The target is a DUF87 domain-containing protein from bacteria.

Target sequence: MQEFAFGVSDYLRGFTLITGDVNSGKTTFTKRILCALIREGIKKITLIDLAPQIEEADVAGRGHLAGVGGGIEVPAGERFPVKRFTGVIAPPRLRGKSEEAALLLAGRNAEVIREIFLTALRDVTEVLFINDCSMYLHAGDPEDLIRWIRSAPAAVVNGYYGARLGMGRISARERQGMDYLIKRCDRLIPL

Starting binder, the first working design: MKNLPVFPISELTEEEKEVLLKVLRRLYEPPSPEERKLAREIIRNWREAVEKYGLEGIEKLFE

Co-folded model of the target and the binder:
Amino acid sequence: MQEFAFGVSDYLRGFTLITGDVNSGKTTFTKRILCALIREGIKKITLIDLAPQIEEADVAGRGHLAGVGGGIEVPAGERFPVKRFTGVIAPPRLRGKSEEAALLLAGRNAEVIREIFLTALRDVTEVLFINDCSMYLHAGDPEDLIRWIRSAPAAVVNGYYGARLGMGRISARERQGMDYLIKRCDRLIPL
Amino acid sequence: MKNLPVFPISELTEEEKEVLLKVLRRLYEPPSPEERKLAREIIRNWREAVEKYGLEGIEKLFE
Repeated sequence: MQEFAFGVSDYLRGFTLITGDVNSGKTTFTKRILCALIREGIKKITLIDLAPQIEEADVAGRGHLAGVGGGIEVPAGERFPVKRFTGVIAPPRLRGKSEEAALLLAGRNAEVIREIFLTALRDVTEVLFINDCSMYLHAGDPEDLIRWIRSAPAAVVNGYYGARLGMGRISARERQGMDYLIKRCDRLIPL
Repeated sequence: MKNLPVFPISELTEEEKEVLLKVLRRLYEPPSPEERKLAREIIRNWREAVEKYGLEGIEKLFE
């Protein structure tokens, strides 16, 4: 009951958006929903996991930012109902030496992410999970995410919405993109 | 254990969505723990808050 904001059946239709700052528990909460759907017997789940690979150098001297992005691991195998798609995604704000370098990394991420979605969405899915949609929003068009999300009958999506990752163009783009998604989701869970 | 309110965004007017975005920013970027608590209370009791203060009144609570 307190593990979910809605009953499990509500996650089987429409677009649910989970927002949170660093260490708000958004990845853990998303995984709990995923596990609940598996227990309910949902057989065709697509998990698009955009969590960036964070290295020690990325957070040196900024320990309070170490919680940026966390992946959702699932068992491998054709019988498991979740097909997980991922790629090599950089943390632009943490790794970019300058605003220009961060924007370049964000642009490269968006290209990788578009390819992830093109591959993942070839197959029919009952519920689409997106872990950390904000990684696309640094440089990508939020309308792309809406189209991908709405290609499935149901989606559960989380993204960063906070102040702890600093200010700048990437943060402004991310916030504008998240605001765009918030206005267009069916349900919002603000952690 | 306390749950955060779940917003059925599809039931809100466009004006309500705009005010909600301003309150959400106070939840994540509060100047004090007191303002964070206020933002959570308004979010938890959205319909009551709109009835009590109106949308303009809710905005003024965070000025």

Every structure and every effect on binding below is computed, taken from a prediction model's scoring of the interface, and none has been measured.

## Step 1: Val6 to Ile, Lys17 to Asp

When Val6 to Ile and Lys17 to Asp are introduced into the working design, predicted binding to the target weakens greatly, so the working design stays. In it, Val6, in the binder's first loop, packs on the target's Ile189. Lys17, in the first helix, packs on the target's Lys183 and hydrogen-bonds to its backbone. The variant has no reliable predicted pose. Asp is shorter than Lys and may not reach that backbone, but the pair is not separated.

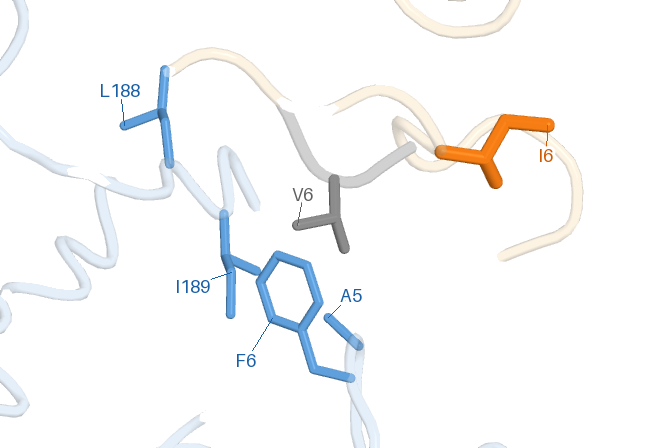
Val6 to Ile, laid onto the earlier design's pose, near the target's Ala5, Phe6, Leu188 and Ile189; old side chain gray, new one orange, target residues blue. Each close-up shows one of several predicted models, with close polar atoms joined by dashes; the text follows the consensus of the predictions, so the two can differ.

## Step 2: Met1 to Gln, Leu24 to Val, Tyr28 to Val

There is reason to expect that Met1 to Gln, Leu24 to Val and Tyr28 to Val together make binding to the target weaker, so the working design is kept. Residue 1 has no steady contact either way. On the first helix, Leu24 gives up the target's Ile182, Leu188 and Pro190, and Val24 touches Tyr161 instead. Tyr28 loses its hydrogen bonds to Thr19 and to the backbone of Thr19 and Leu191; Val28 packs only on Tyr161, Gly162 and Ala163. Val has no polar group to replace those bonds, a likely part of the loss.

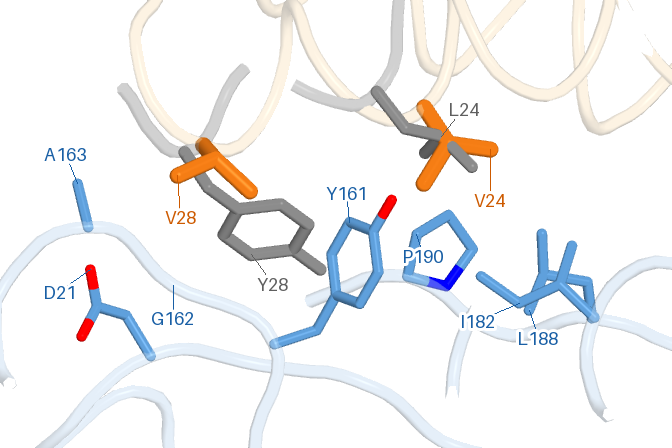
Tyr28 to Val and Leu24 to Val, with the target's Asp21, Tyr161, Gly162, Ala163, Ile182, Leu188 and Pro190.

## Step 3: Asn3 to Thr, Ser10 to Lys, Lys17 to Trp

Record: swap set Asn3 to Thr, Ser10 to Lys, Lys17 to Trp; predicted standing against the working design: far below it. Nothing is carried forward. Asn3 has no steady contact to lose. Ser10, in the loop, shares a backbone-to-backbone hydrogen bond with the target's Asp186, and Lys17 holds Lys183 as before. With no dependable pose for the variant, the cause stays open; Trp's bulk in place of a slim, charged Lys is one possibility.

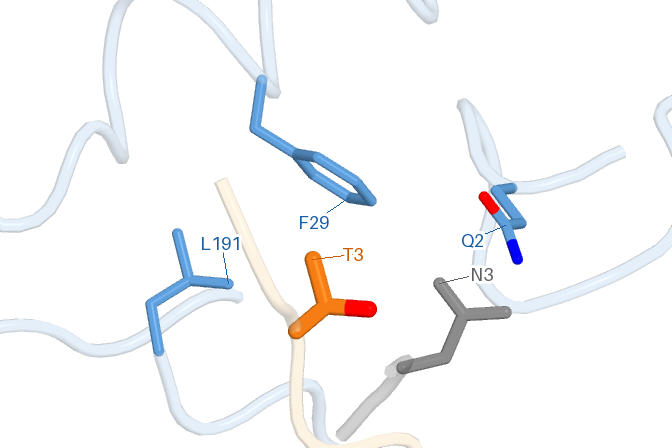
Asn3 to Thr, laid onto the earlier design's pose, near the target's Gln2, Phe29 and Leu191.

## Step 4: Ile9 to Lys, Tyr28 to Trp

Binding to the target is what is examined for the variant with Ile9 to Lys and Tyr28 to Trp, and the predicted result is a large loss relative to the working design, which stands. Ile9, in the loop, packs on the target's Cys185 and Leu188 and pairs backbone to backbone with Asp186. Tyr28 packs on Thr19, Gly20, Tyr161 and Gly162 besides its hydrogen bonds. No trustworthy pose shows what replaces these contacts. A charged Lys is probably a poor substitute for greasy Ile beside Leu188.

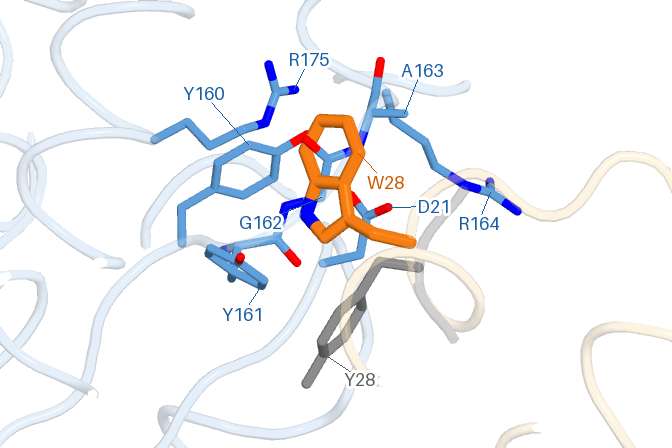
Tyr28 to Trp, laid onto the earlier design's pose, near the target's Asp21, Tyr160, Tyr161, Gly162, Ala163, Arg164 and Arg175.

## Step 5: Ile9 to Gly, Tyr28 to Phe

Ile9 to Gly and Tyr28 to Phe in the binder are expected to lower affinity for the target, and by a lot; the working design is unchanged. The contacts at stake are those of step 4, and again the variant's pose is too uncertain to read. Phe keeps the aromatic ring but lacks the hydroxyl, while Gly removes the whole side chain that packs on Cys185 and Leu188. Either loss could matter, and nothing here tells them apart.

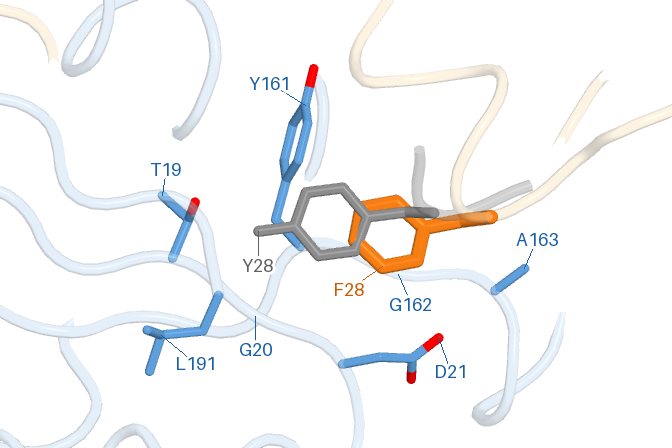
Tyr28 to Phe, with the target's Thr19, Gly20, Asp21, Tyr161, Gly162, Ala163 and Leu191.

## Step 6: Leu4 to Phe, Val6 to Ala

When Leu4 to Phe and Val6 to Ala are introduced into the working design, predicted binding to the target improves, and both swaps are carried forward. The pose shifts. Leu4, in the loop, packed on the target's Pro190; Phe4 packs on Val8, Tyr11, Phe29, Arg32, Ile33 and Ala36, with backbone hydrogen bonds to Phe6 and Tyr11. Ala6 pairs through its backbone with the target's Phe4 and touches Phe6, Arg187 and Ile189. The larger greasy surface of Phe4 plausibly helps, though the swaps came together.

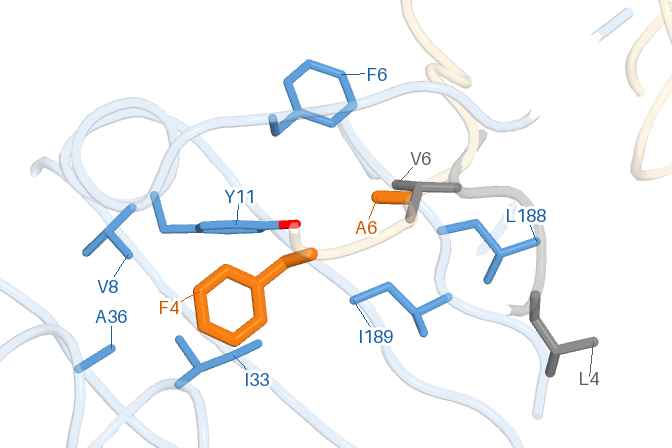
Leu4 to Phe and Val6 to Ala, with the old binder laid onto the new pose, near the target's Phe6, Val8, Tyr11, Ile33, Ala36, Leu188 and Ile189.

## Step 7: Ala6 to Val, Phe7 to Tyr

There is reason to expect that Ala6 to Val with Phe7 to Tyr makes binding to the target much weaker, so the step 6 design remains the working design. Val6 still packs on the target's Phe6, Arg187 and Ile189 but loses the backbone bond with Phe4. Tyr7, next along the loop, keeps its backbone bond and packing with Leu188 and adds Pro190. The binder's Phe4 loses its backbone bonds to Phe6 and Tyr11. These mixed changes do not clearly explain so large a drop.

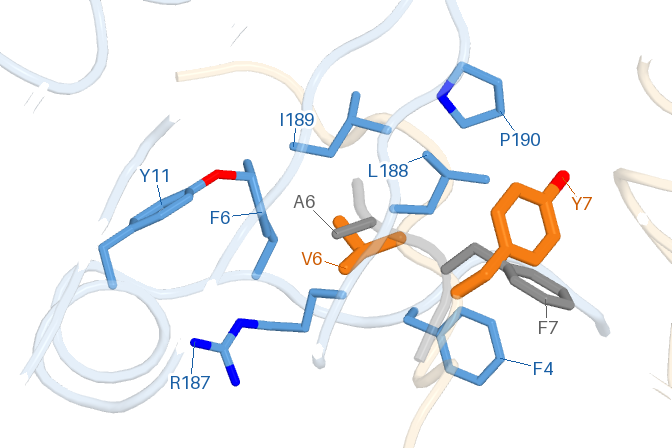
Ala6 to Val and Phe7 to Tyr, with the target's Phe4, Phe6, Tyr11, Arg187, Leu188, Ile189 and Pro190.

## Step 8: Phe7 to Leu, Pro8 to Asp, Ile43 to Leu

Record: swap set Phe7 to Leu, Pro8 to Asp, Ile43 to Leu; predicted standing against the working design: far above it. All three are carried forward. The pose shifts again. Leu7 keeps the backbone bond with the target's Leu188 and packs on Pro190. Asp8 gives up Phe4 of the target and only grazes Phe6, Asp186 and Arg187. Residue 43, in the second helix, hardly takes part before or after. The binder's Phe4 now packs on Ala5, Phe29, Ile189 and Leu191. Smaller Leu7 may suit this loop better than Phe, but no variant isolates it.

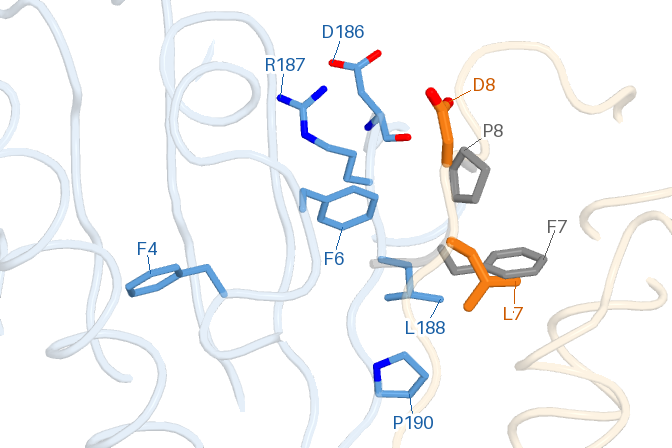
Phe7 to Leu and Pro8 to Asp, with the target's Phe4, Phe6, Asp186, Arg187, Leu188 and Pro190.

## Step 9: Phe4 to Leu, Asp8 to Arg

Binding to the target is what is examined for the variant with Phe4 to Leu and Asp8 to Arg, and the predicted result is rough parity, so the working design stays. Leu4 keeps the target's Phe29 and Leu191 but drops Ala5 and Ile189. Arg8 packs on Phe6 and forms a salt bridge with the target's Asp10, though it sits near the like-charged Arg187. Glu14, on the first helix, loses its salt bridge with Lys183. The new salt bridge may offset some of what is lost.

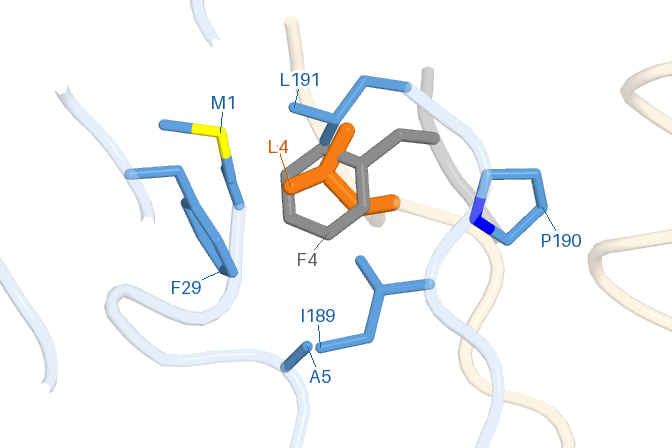
Phe4 to Leu, with the target's Met1, Ala5, Phe29, Ile189, Pro190 and Leu191.

## Step 10: Ser10 to Thr, Tyr28 to Ser

Ser10 to Thr and Tyr28 to Ser in the binder are expected to lower affinity for the target sharply; the working design stays. Thr10 still packs on the target's Asp186 but loses the backbone bond with it. Ser28 keeps Tyr161 and Gly162 and gains a hydrogen bond to Arg175, yet gives up Thr19, Gly20, Pro190 and Leu191. Glu29 also loses its salt bridge with Arg175. Ser is probably too small to cover what Tyr covers.

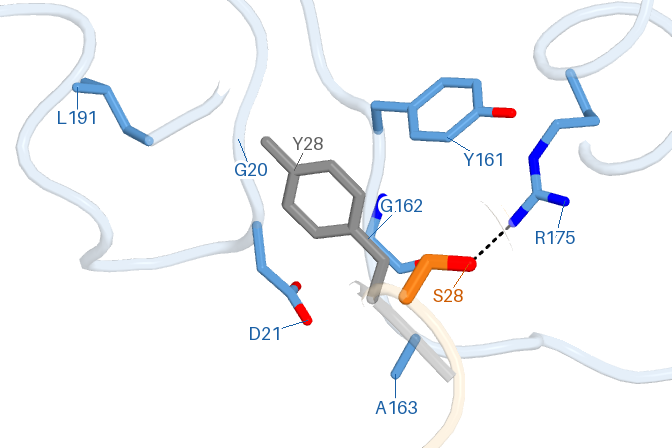
Tyr28 to Ser, with the target's Gly20, Asp21, Tyr161, Gly162, Ala163, Arg175 and Leu191.

## Step 11: Leu7 to Phe, Leu21 to Phe, Arg25 to His

When Leu7 to Phe, Leu21 to Phe and Arg25 to His are introduced into the working design, predicted binding to the target weakens greatly, and none is kept. Phe7 keeps Leu7's contacts with the target's Leu188 and Pro190. On the first helix, Phe21 holds Ile182 and Lys183 but loses Asp179, and His25 exchanges a salt bridge with Asp179 for a hydrogen bond. Ser10 loses its contacts with Asp186, and Glu14 its salt bridge with Lys183. His is often uncharged, so it may hold Asp179 less firmly than Arg.

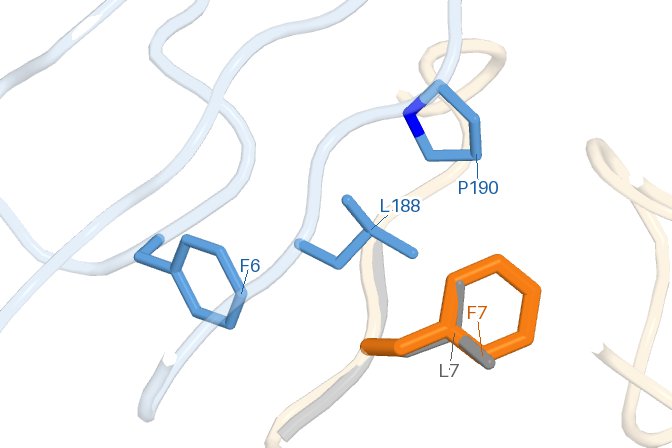
Leu7 to Phe, with the target's Phe6, Leu188 and Pro190.

## Step 12: Glu14 to Asp, Leu21 to Ser

There is reason to expect that Glu14 to Asp with Leu21 to Ser makes binding to the target weaker, so the working design stays. Asp14, one carbon shorter than Glu, no longer makes the salt bridge with the target's Lys183. Leu21 packs on Asp179, Ile182 and Lys183; Ser21 merely brushes Lys183. Small, polar Ser is likely a poor replacement for Leu beside Ile182, though the lost salt bridge may contribute.

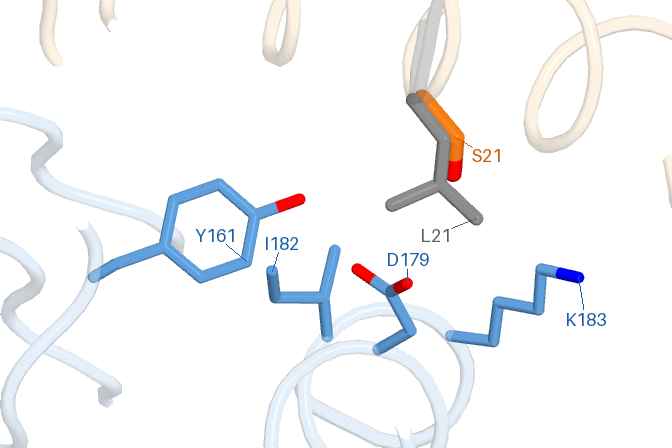
Leu21 to Ser, with the target's Tyr161, Asp179, Ile182 and Lys183.

## Step 13: Ile9 to His, Lys17 to Tyr

Record: swap set Ile9 to His, Lys17 to Tyr; predicted standing against the working design: far below it, so neither is adopted. His9 keeps the target's Cys185 and the backbone bond with Asp186, and adds Leu188 and a side-chain hydrogen bond to the backbone of Ile182. Tyr17 retains Lys17's packing and hydrogen bond at Lys183. Nearby, Ser10 loses its contacts with Asp186, and Phe4 loses Ile189. The swapped residues' own contacts do not explain the fall.

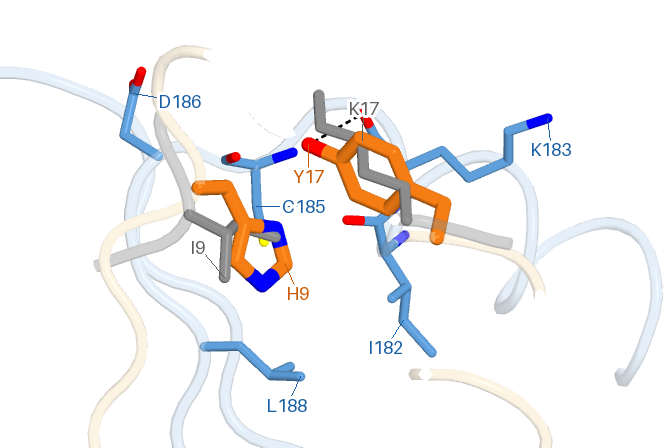
Ile9 to His and Lys17 to Tyr, with the target's Ile182, Lys183, Cys185, Asp186 and Leu188.

## Step 14: Pro5 to Ala, Tyr28 to Glu

Binding to the target is what is examined for the variant with Pro5 to Ala and Tyr28 to Glu, and the predicted result is a large loss relative to the working design, which stays. Ala5, in the loop, still packs on the target's Pro190. Glu28 gains a salt bridge with Arg175 and keeps Tyr161 and Gly162, but loses the hydrogen bonds to Thr19 and Leu191 and the packing on Thr19, Gly20 and Pro190. The added charge apparently does not make up for the missing aromatic ring.

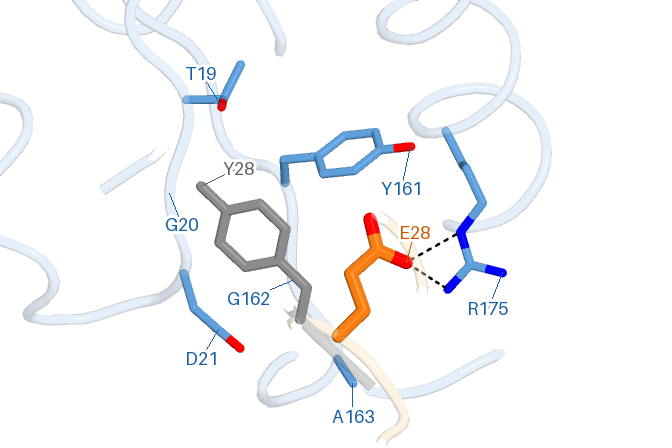
Tyr28 to Glu, with the target's Thr19, Gly20, Asp21, Tyr161, Gly162, Ala163 and Arg175.

## Step 15: Asp8 to Gly, Ser10 to Thr

Asp8 to Gly and Ser10 to Thr in the binder are expected to lower affinity for the target by a wide margin; the working design stands. Asp8 had only faint contacts, and Gly8 keeps just a trace at Asp186. Thr10 loses both the backbone bond and the packing at Asp186, as Glu14 loses its salt bridge with Lys183. Thr is bulkier than Ser, which may disturb the fit at Asp186; the same backbone bond is missing in step 10.

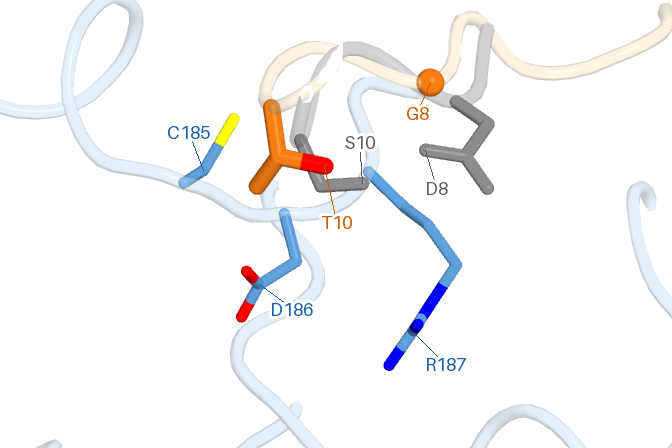
Ser10 to Thr and Asp8 to Gly, with the target's Cys185, Asp186 and Arg187.

## Step 16: Leu7 to Ile, Ile9 to Ser

When Leu7 to Ile and Ile9 to Ser are introduced into the working design, predicted binding to the target weakens, and the working design stays. Ile7 keeps the backbone bond with the target's Leu188 and packs there instead of on Pro190. Ser9 loses its packing on Cys185 but gains side-chain hydrogen bonds to the backbone of Cys185, Asp186 and Arg187. Those extra polar contacts seem not to repay the greasy ones given up.

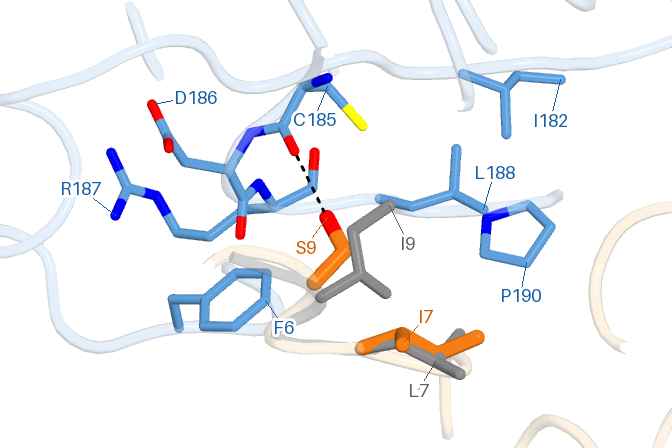
Leu7 to Ile and Ile9 to Ser, with the target's Phe6, Ile182, Cys185, Asp186, Arg187, Leu188 and Pro190.

## Step 17: Ile9 to Val, Tyr28 to Ser

There is reason to expect that Ile9 to Val with Tyr28 to Ser makes binding to the target much weaker, so the working design stays. Val9 keeps Ile9's contacts with the target's Cys185 and Asp186 and adds Leu188. Ser28 again exchanges the contacts at Thr19, Gly20, Pro190 and Leu191 for a hydrogen bond to Arg175, and Glu29 loses its salt bridge there. Since Val9 gives up nothing visible, the loss of Tyr28 is the likelier cause.

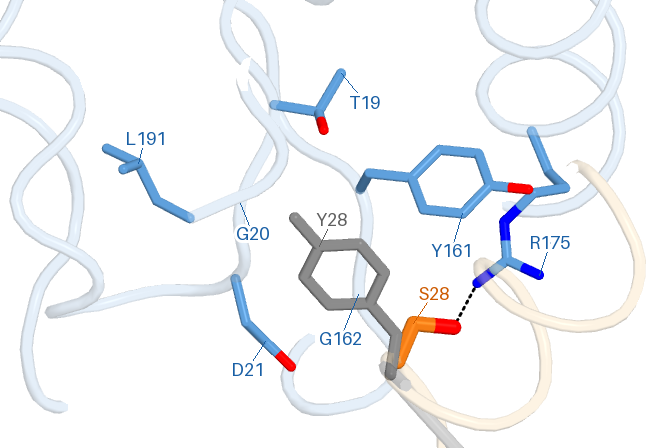
Tyr28 to Ser, with the target's Thr19, Gly20, Asp21, Tyr161, Gly162, Arg175 and Leu191.

## Step 18: Asn3 to Asp, Ala6 to Pro, Leu7 to Phe

Record: swap set Asn3 to Asp, Ala6 to Pro, Leu7 to Phe; predicted standing against the working design: far below it. None is kept. Residue 3 touches nothing steadily in either form. Pro6 keeps the target's Ala5 and Phe6. Phe7 keeps the backbone bond with Leu188 but loses Pro190, and the binder's Phe4 loses Ala5 and Ile189. Phe's greater size at position 7 may be upsetting the neighboring contacts, though rigid Pro6 could share the blame.

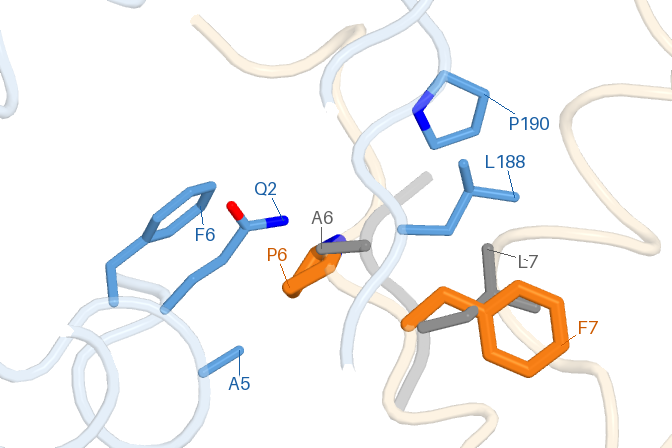
Ala6 to Pro and Leu7 to Phe, with the target's Gln2, Ala5, Phe6, Leu188 and Pro190.

## The final design

The best design overall is the one from step 8, predicted to bind far better than the start. It carries Leu4 to Phe, Val6 to Ala, Phe7 to Leu, Pro8 to Asp and Ile43 to Leu.

Final binder: MKNFPALDISELTEEEKEVLLKVLRRLYEPPSPEERKLAREILRNWREAVEKYGLEGIEKLFE

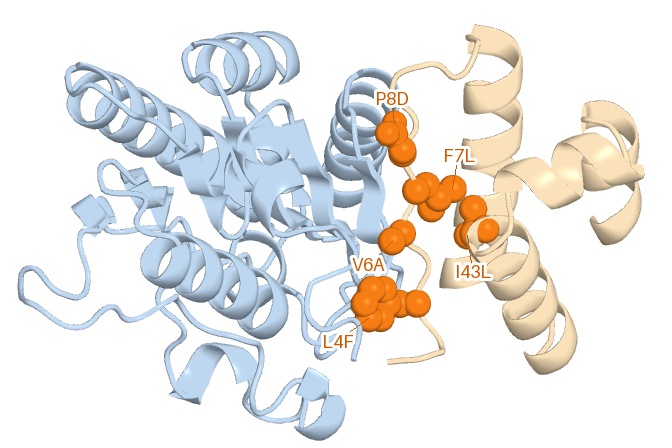
The whole final complex, target pale blue and binder pale orange, with the side chains that differ from the start shown as orange spheres.

## What this target wants from a binder

The predictions favor a loop, binder residues 4 to 10, lying along the target's 185 to 191 stretch, and a first helix reaching from Lys183 to Thr19.

In the loop, position 4 wants a greasy side chain: Phe is in the best design, and Leu holds parity alongside Arg8. Position 6 favors small Ala, and position 7 favors Leu; Phe or Ile there appears only in losing sets. Position 8 is tolerant, accepting Asp or Arg. Ile9 and Ser10 are best kept, although Val9 has not had a fair test.

On the helix, Tyr28 stands out. Val, Trp, Phe, Ser and Glu all appear in losing sets, which suggests that both its ring and its hydroxyl matter. Leu21 and Leu24 supply greasy contact around Ile182. Arg25 pairs with Asp179, Glu18 with Lys183 and Glu29 with Arg175. Lys17 is worth keeping, since Asp, Trp and Tyr all fare badly in company. Glu14's salt bridge seems less critical, being absent at parity in step 9.

The predictions advise against shrinking Tyr28, against trading greasy contacts for polar ones at positions 9 and 21, and against counting new hydrogen bonds as sure gains. Most swaps were tried in groups, so these preferences are leanings, not proofs.